A loop tyrosine, with a tryptophan right beside it, marks this site on a bacterial DUF427 domain-containing protein. The binder is a nanobody, numbered sequentially along its chain rather than by an antibody scheme.

Target: MEPLGRVTAHPSGVTLEKRYRAVWNGAVVAESTDTVVVDGNHYFPLAGVRMENLRASTSHTTCYWKGEASYYDVVVGDRVNKDAAWYYPDPSPAAARIKDRVAFWHGVKVESAEPSAK

Starting nanobody: QVQLVESVGGLVQPGDSLRLSCAASGPTFSLIGIAWFRQVPGKEREFVSHISPAGYTYYADSVEGRFTISRDSAKRTVYLQMNTLAPEDTAAYYCAAPGPGPSFLYSPEWYESWGQGTLVTVSS

Co-folded model of the target and the binder:
Amino acid sequence: MEPLGRVTAHPSGVTLEKRYRAVWNGAVVAESTDTVVVDGNHYFPLAGVRMENLRASTSHTTCYWKGEASYYDVVVGDRVNKDAAWYYPDPSPAAARIKDRVAFWHGVKVESAEPSAK
Amino acid sequence: QVQLVESVGGLVQPGDSLRLSCAASGPTFSLIGIAWFRQVPGKEREFVSHISPAGYTYYADSVEGRFTISRDSAKRTVYLQMNTLAPEDTAAYYCAAPGPGPSFLYSPEWYESWGQGTLVTVSS
């Protein structure tokens, strides 16, 4: 069984939220309890992304149902992982939930972190 | 980790129809898109069709209007209905599920999990 974790919504008790983080070259470059999963990829809200570890890329790709993806390089110290993050600044209506959220691949490891109590 | 198994293909005559199915195992079926590709010996795998997790569909120009892709979440299965088959449709057909990444839906490199393939032969 491989659950993606819990989305917490219940107000009546201790709320446990599944935390995810993106890790590359020894650094956590994103972390959030509020990711959206599409096609098996976690999309992090901008508030959870370390923008100082991202560098704009000129690469673009198009998905017929999500729209045009823009990319960032992931930068940690002197190391650069080209096009290792992507986002949809103007997604198709079917993908509105992931607008401006950032997803990672290409060697950036996305993993669950310890649960946080809030 | 999705495991995919195609139904048995067949030998048919031009103009016939055939329906392929792709049964998927794993907890993430409802969260991923599924594609069909086909391959003629000696050539690269060719994109045929894709269905998104939400049911949006896309077709290669060569099959649009003749093939229909659909999915059934209760049965964890994706179907390819192939109508008006022609000798040019003879190939091994594969279903595929994407790996991590933005998915360049038309390219085999973006797919991590593949069925073993099933042969469809349309007599000439």
């Amino acid at each position: 069984m491989e659950p993606l974790g819990r989305v917490t919504a219940h107000p009546s008790g201790v709320t446990l939220e599944k935390r995810y983080r993106a890790v590359w070259n020894g650094a956590v470059v994103a972390e959030s309890t509020d990711t959206v999963v599409v096609d098996g990829n976690h999309y992090f809200p901008l508030a959870g992304v370390r923008m100082e570890n991202l560098r704009a890329s000129t690469s673009h790709t198009t998905c017929y149902w999500k729209g045009e993806a823009s990319y960032y390089d992931v930068v940690v110290g002197d190391r650069v992982n080209k096009d290792a993050a992507w986002y949809y600044p103007d997604p198709s209506p079917a993908a509105a939930r992931i607008k401006d959220r950032v997803a990672f691949w290409h060697g950036v490891k996305v993993e669950s972190a310890e649960p946080s109590a809030k | 980790q999705v495991q995919l198994v195609e139904s048995v293909g067949g030998l048919v005559q031009p103009g016939d129809s055939l329906r392929l199915s792709c049964a998927a195992s794993g907890p993430t079926f409802s969260l991923i898109g599924i594609a069909w590709f086909r391959q003629v010996p000696g050539k690269e795998r060719e994109f045929v069709s894709h269905i998104s997790p939400a049911g949006y569909t896309y077709y290669a120009d060569s099959v649009e209007g003749r093939f229909t892709i659909s999915r059934d979440s209760a049965k964890r299965t994706v179907y390819l209905q192939m109508n008006t088959l022609a000798p040019e449709d003879t190939a091994a057909y594969y279903c595929a599920a994407p790996g991590p990444g933005p998915s360049f839906l038309y390219s085999p490199e973006w797919y991590e999990s593949w069925g073993q393939g099933t042969l469809v032969t349309v007599s000439s």

At the outset, CDR2 lies against that aromatic pair, target Y64 and W65. CDR1 meets target D39, while CDR3 reaches target Y71, W86 and W105. All structures, and every gain, loss or neutral effect described here, are computational estimates rather than measurements. Each mutant is made from the template, meaning the best design so far.

## L to E at position 105

In CDR3, L105 rests against target Y64. Following mutation to E, the nanobody is predicted to bind more tightly, and this mutant becomes the template.

E105 still touches Y64 and adds a hydrogen bond to target W65, a likely source of the gain. Elsewhere, binder P98 meets target D39, binder S103 meets target C63, and binder W110 trades target W105 for D39.

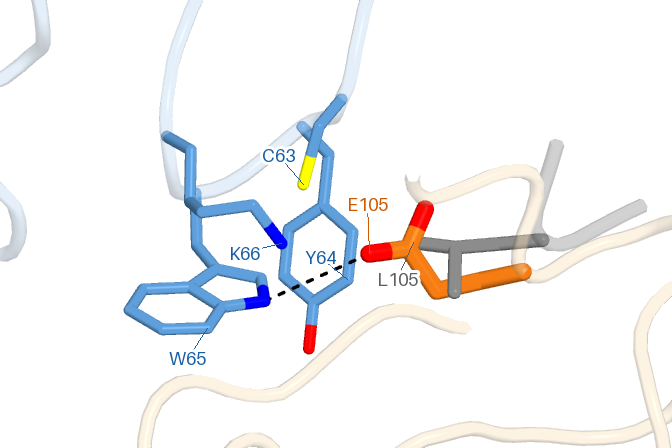
L to E at position 105, with the old side chain gray, the new one orange, and target C63, Y64, W65 and K66 blue. Only one of the repeated predictions is pictured each time, with dashes for its possible hydrogen bonds; a bond that most other predictions lack is treated as absent in the text.

## P to V at position 98

P98 in CDR3 now lies against target D39. With V here, predicted binding is impaired.

V98 makes no lasting contact. Although some packing appears elsewhere, CDR1 loses its hold on D39, including the hydrogen bonds from binder L31 and G33. The rigid proline may shape CDR3 so that both loops can engage together.

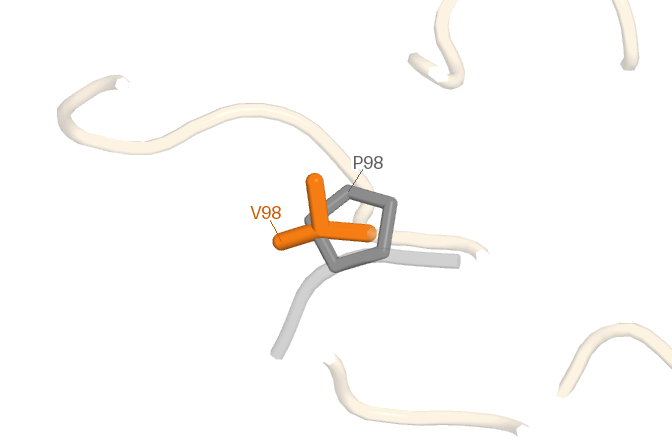
P to V at position 98, with the old binder laid onto the new pose and no target residue near enough to draw.

## Y to I at position 56

Y56 in CDR2 touches target W65 and A94 and makes a backbone hydrogen bond to target Y64. Following mutation to I, modelled binding is enhanced, and the template takes on I56.

The isoleucine keeps the hydrogen bond and the W65 contact, gives up A94, and packs against Y64. A compact, branched hydrocarbon seems to fit the aromatic pair better than a ring does.

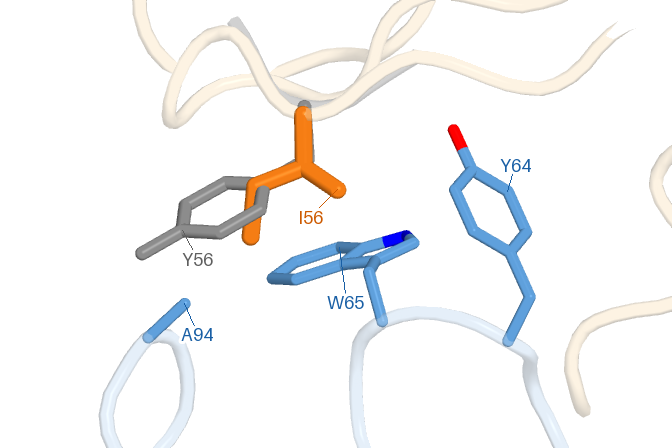
Y to I at position 56, beside target Y64, W65 and A94.

## E to D at position 105

Binder E105 touches target Y64 and hydrogen-bonds to target W65. Relative to the template, shortening it to D weakens the predicted association.

D105 has no steady partner, and as CDR3 contacts shift, binder S103 loses a hydrogen bond to target K66. Since the charge is unchanged, glutamate's advantage probably lies in its reach.

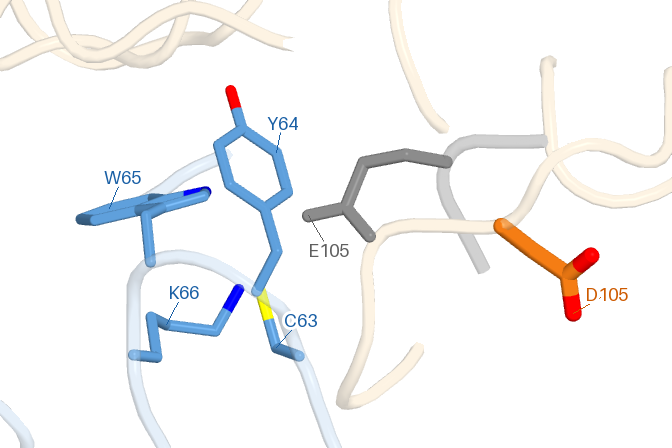
E to D at position 105, beside target C63, Y64, W65 and K66.

## I to T at position 32

I32 in CDR1 leans on target D39. With T in its place, the nanobody is expected to bind about as tightly as the template, which keeps I32.

The smaller threonine only grazes D39, suggesting that this packing contributes little.

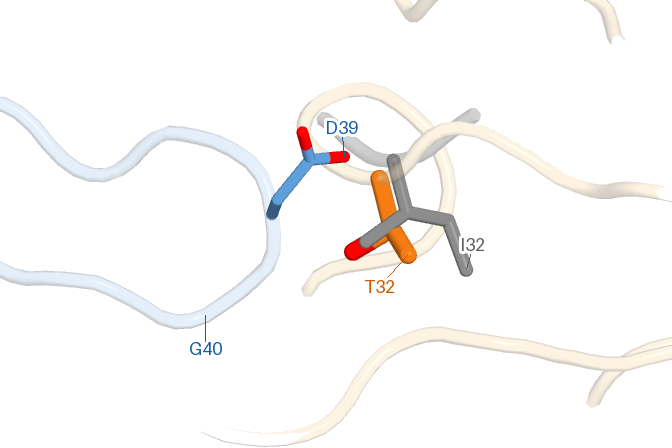
I to T at position 32, near target D39 and G40.

## Y to W at position 58

Y58 in CDR2 sits against target Y64. Under mutation to W, computed binding is essentially preserved, and Y58 stays.

W58 touches the same residue and finds no new partner, so its larger ring apparently goes unused.

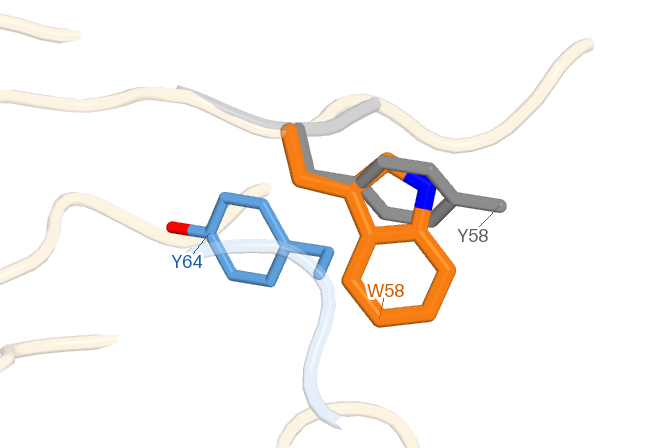
Y to W at position 58, next to target Y64.

## S to G at position 52

S52 in CDR2 is tucked against target W65. Following mutation to G, predicted binding is reduced.

G52 only brushes target Y64 and W65. Removing the side chain probably costs close packing and may also loosen the loop.

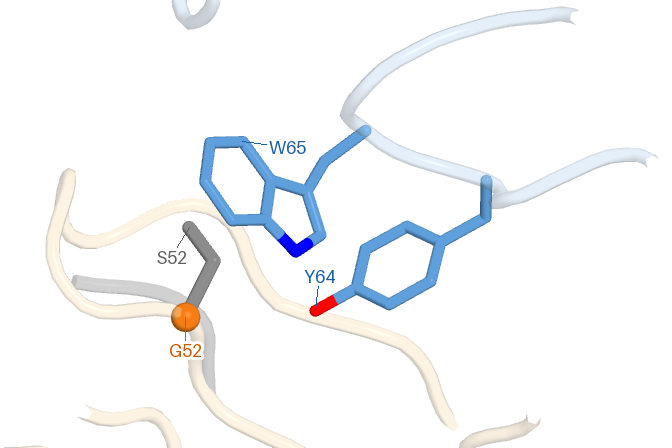
S to G at position 52, with target Y64 and W65.

## G to R at position 101

G101 in CDR3 hydrogen-bonds through its backbone to target N41. Relative to the template, R here greatly weakens the modelled association.

The bond survives, and R101 adds packing against target W105. However, amid other shifts, binder P98, S103 and E105 lose contacts with target D39, K66 and Y64, respectively. Making room for a large side chain appears to disturb the rest of CDR3.

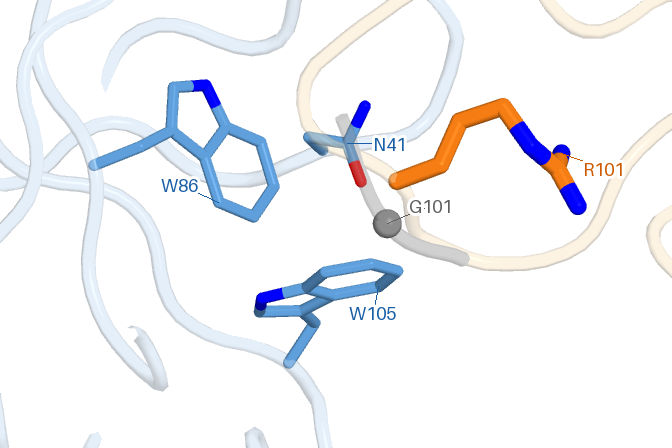
G to R at position 101, near target N41, W86 and W105.

## S to R at position 52

Binder S52 offers target W65 a small polar side chain. Following mutation to R, the nanobody is predicted to bind far less tightly.

R52 still touches W65, but neighboring P53 no longer does. Binder I32 and G33 lose target D39, although binder S103 gains a hydrogen bond to it. Taken with the glycine mutant, this suggests a space that suits a small side chain and is overfilled by arginine.

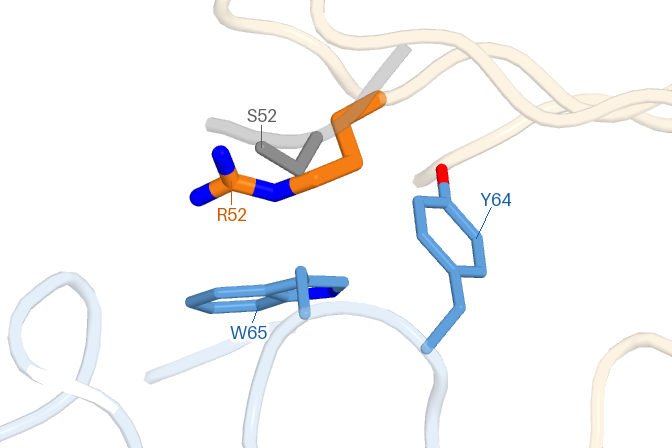
S to R at position 52, with target Y64 and W65.

## P to M at position 102

P102 in CDR3 nestles among target Y71, W86 and W105. With M here, predicted binding is severely impaired.

The mutant cannot be placed reliably on the target, so its contacts are unknown. Proline rings pack well against aromatic faces and also restrain the backbone, and flexible methionine plausibly cannot fill both roles.

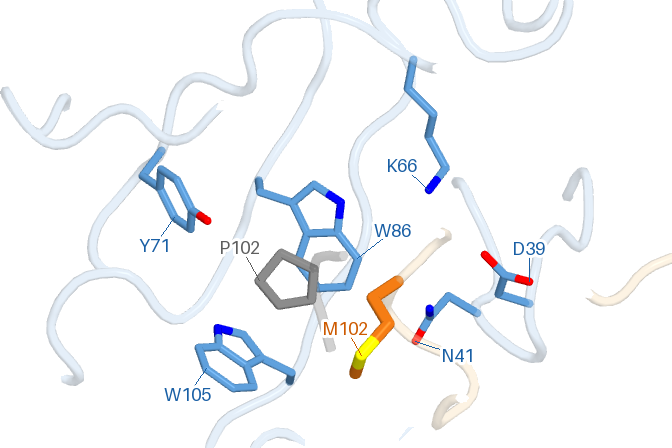
P to M at position 102, laid onto the earlier design's pose, among target residues including Y71, W86 and W105.

## I to H at position 56

Binder I56 touches both target Y64 and W65. Following mutation to H, computed binding is reduced.

H56 retains W65 and the backbone hydrogen bond to Y64, but loses the packing against Y64. The original tyrosine lacks that packing too, supporting the idea that it underlies isoleucine's advantage.

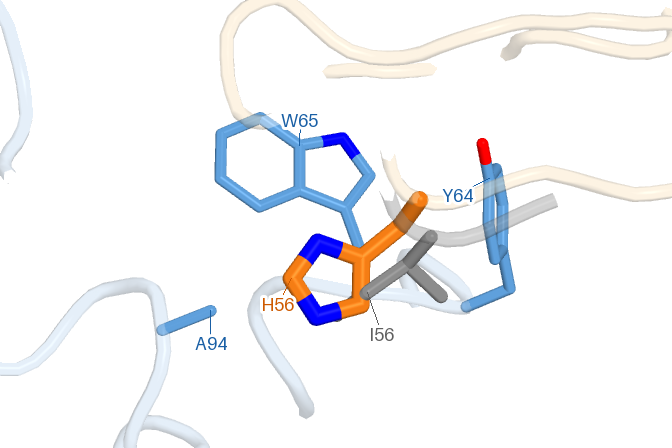
I to H at position 56, beside target Y64, W65 and A94.

## L to T at position 31

L31 in CDR1 shares a backbone-to-backbone hydrogen bond with target D39. Relative to the template, T here strengthens the predicted association, and the mutation is carried forward.

T31 makes the same bond and no other contact changes, so the contacts do not explain the gain.

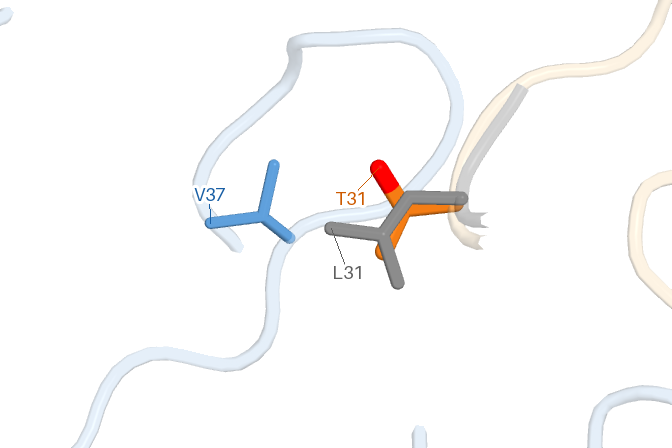
L to T at position 31, near target V37.

## G to F at position 101

Binder G101 meets target N41 through its backbone. Following mutation to F, the nanobody is expected to bind less tightly.

F101 keeps that hydrogen bond, and binder P102 and F104 gain contacts. But binder S103 lets go of target C63 and K66, and binder H50 loses its backbone bond to target Y64. As with arginine, bulk here seems to unsettle other contacts, though at a smaller cost.

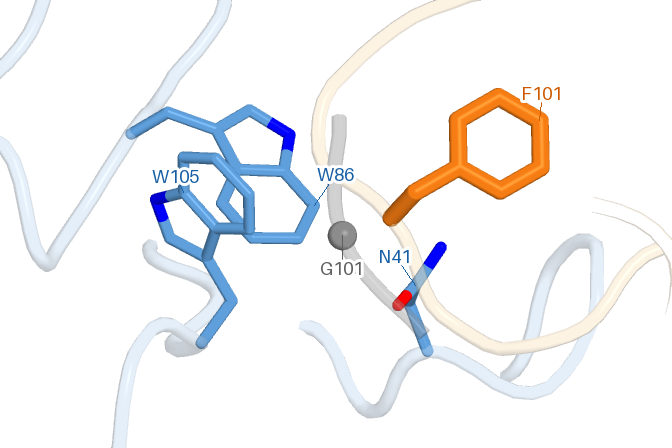
G to F at position 101, near target N41, W86 and W105.

## S to N at position 103

S103 in CDR3 touches target C63 and hydrogen-bonds to target K66. Under mutation to N, modelled binding is impaired.

N103 keeps both interactions, adding packing against K66 and a hydrogen bond to target D39. The contacts therefore do not account for the loss; the cost of stripping water from a larger polar group is one possibility.

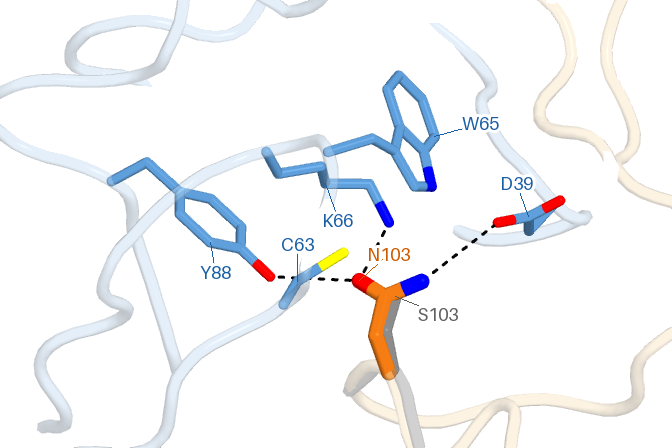
S to N at position 103, among target D39, C63, W65, K66 and Y88.

## Y to N at position 58

Binder Y58 presents an aromatic side chain to target Y64. Following mutation to N, predicted binding is essentially unaltered, and the template is retained.

N58 also packs against Y64. With Y, W and N performing alike, a ring appears unnecessary here.

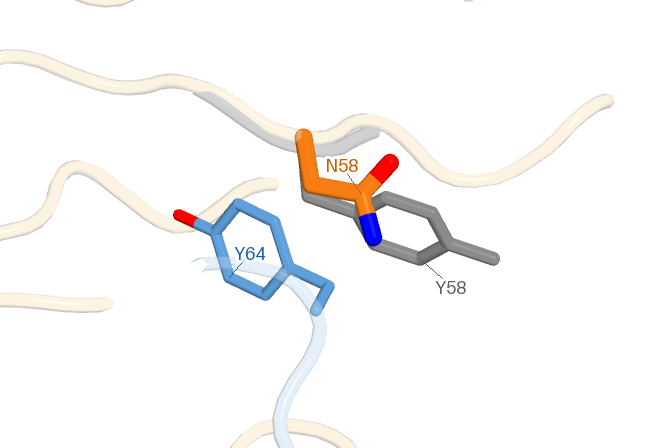
Y to N at position 58, next to target Y64.

## G to D at position 33

G33 in CDR1 makes a backbone hydrogen bond to target D39. Relative to the template, D here sharply weakens the computed association.

No dependable bound arrangement emerges. A carboxylate so near D39 would probably be repelled, though crowding by any side chain could also be responsible.

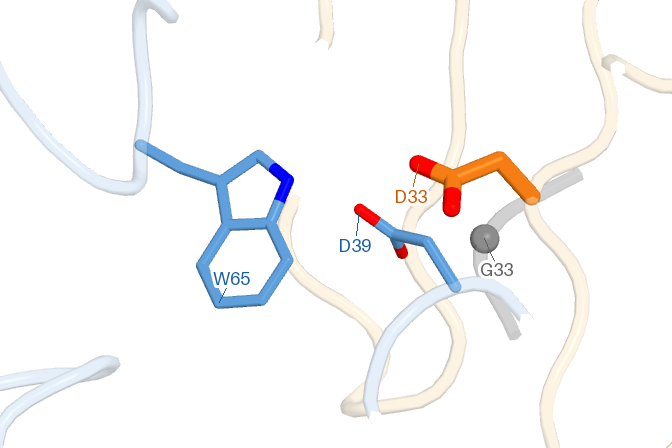
G to D at position 33, with target D39 and W65.

## P to G at position 53

P53 in CDR2 rests on target W65. Following mutation to G, the nanobody is predicted to bind much less tightly.

G53 has no persistent contact. Binder H50 loses its backbone bond to target Y64, binder I56 loses its packing there, and binder P98 leaves target D39. Proline likely provides both a surface for W65 and the stiffness that positions CDR2.

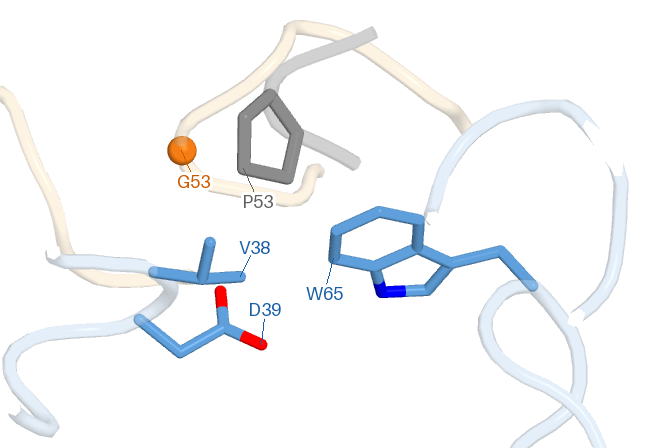
P to G at position 53, near target V38, D39 and W65.

## The resulting design

The best design combines L to T at position 31, Y to I at position 56 and L to E at position 105. Its predicted binding is far better than that of the starting nanobody, and its interface is modelled with confidence.

Final nanobody: QVQLVESVGGLVQPGDSLRLSCAASGPTFSTIGIAWFRQVPGKEREFVSHISPAGITYYADSVEGRFTISRDSAKRTVYLQMNTLAPEDTAAYYCAAPGPGPSFEYSPEWYESWGQGTLVTVSS

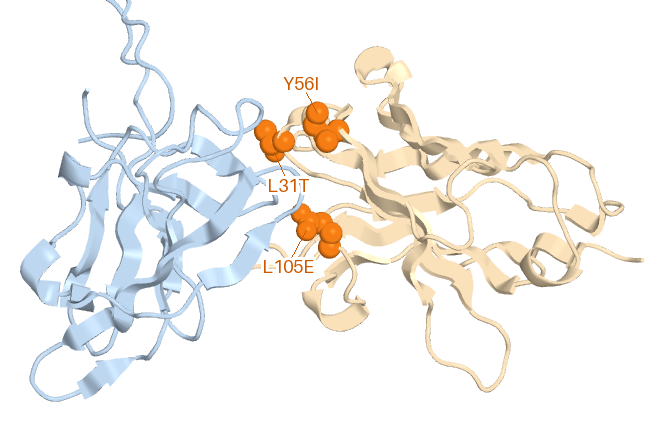
The whole final complex, with the target pale blue, the binder pale orange, and side chains that differ from the start as orange spheres.

Around target Y64 and W65, the predictions favor a close fit: a small serine at binder position 52, proline at 53, a branched aliphatic residue at 56, and glutamate at 105, long enough to hydrogen-bond to W65. Binder H50 also bonds to Y64 but is untested. The target's Y71, W86 and W105 cluster is best served by proline at 102. Near target D39 and N41, the preference is for backbone hydrogen bonds from binder T31, G33 and G101, supported by P98.

Binder positions 32 and 58 tolerate the mutations tried. The predictions argue against bulk at 52 or 101, glycine at 52, aspartate at 33 or 105, asparagine in place of S103, and giving up the prolines at 53, 98 and 102. They favor judging each mutation by its effect on all three loops, since an added contact can come with losses elsewhere.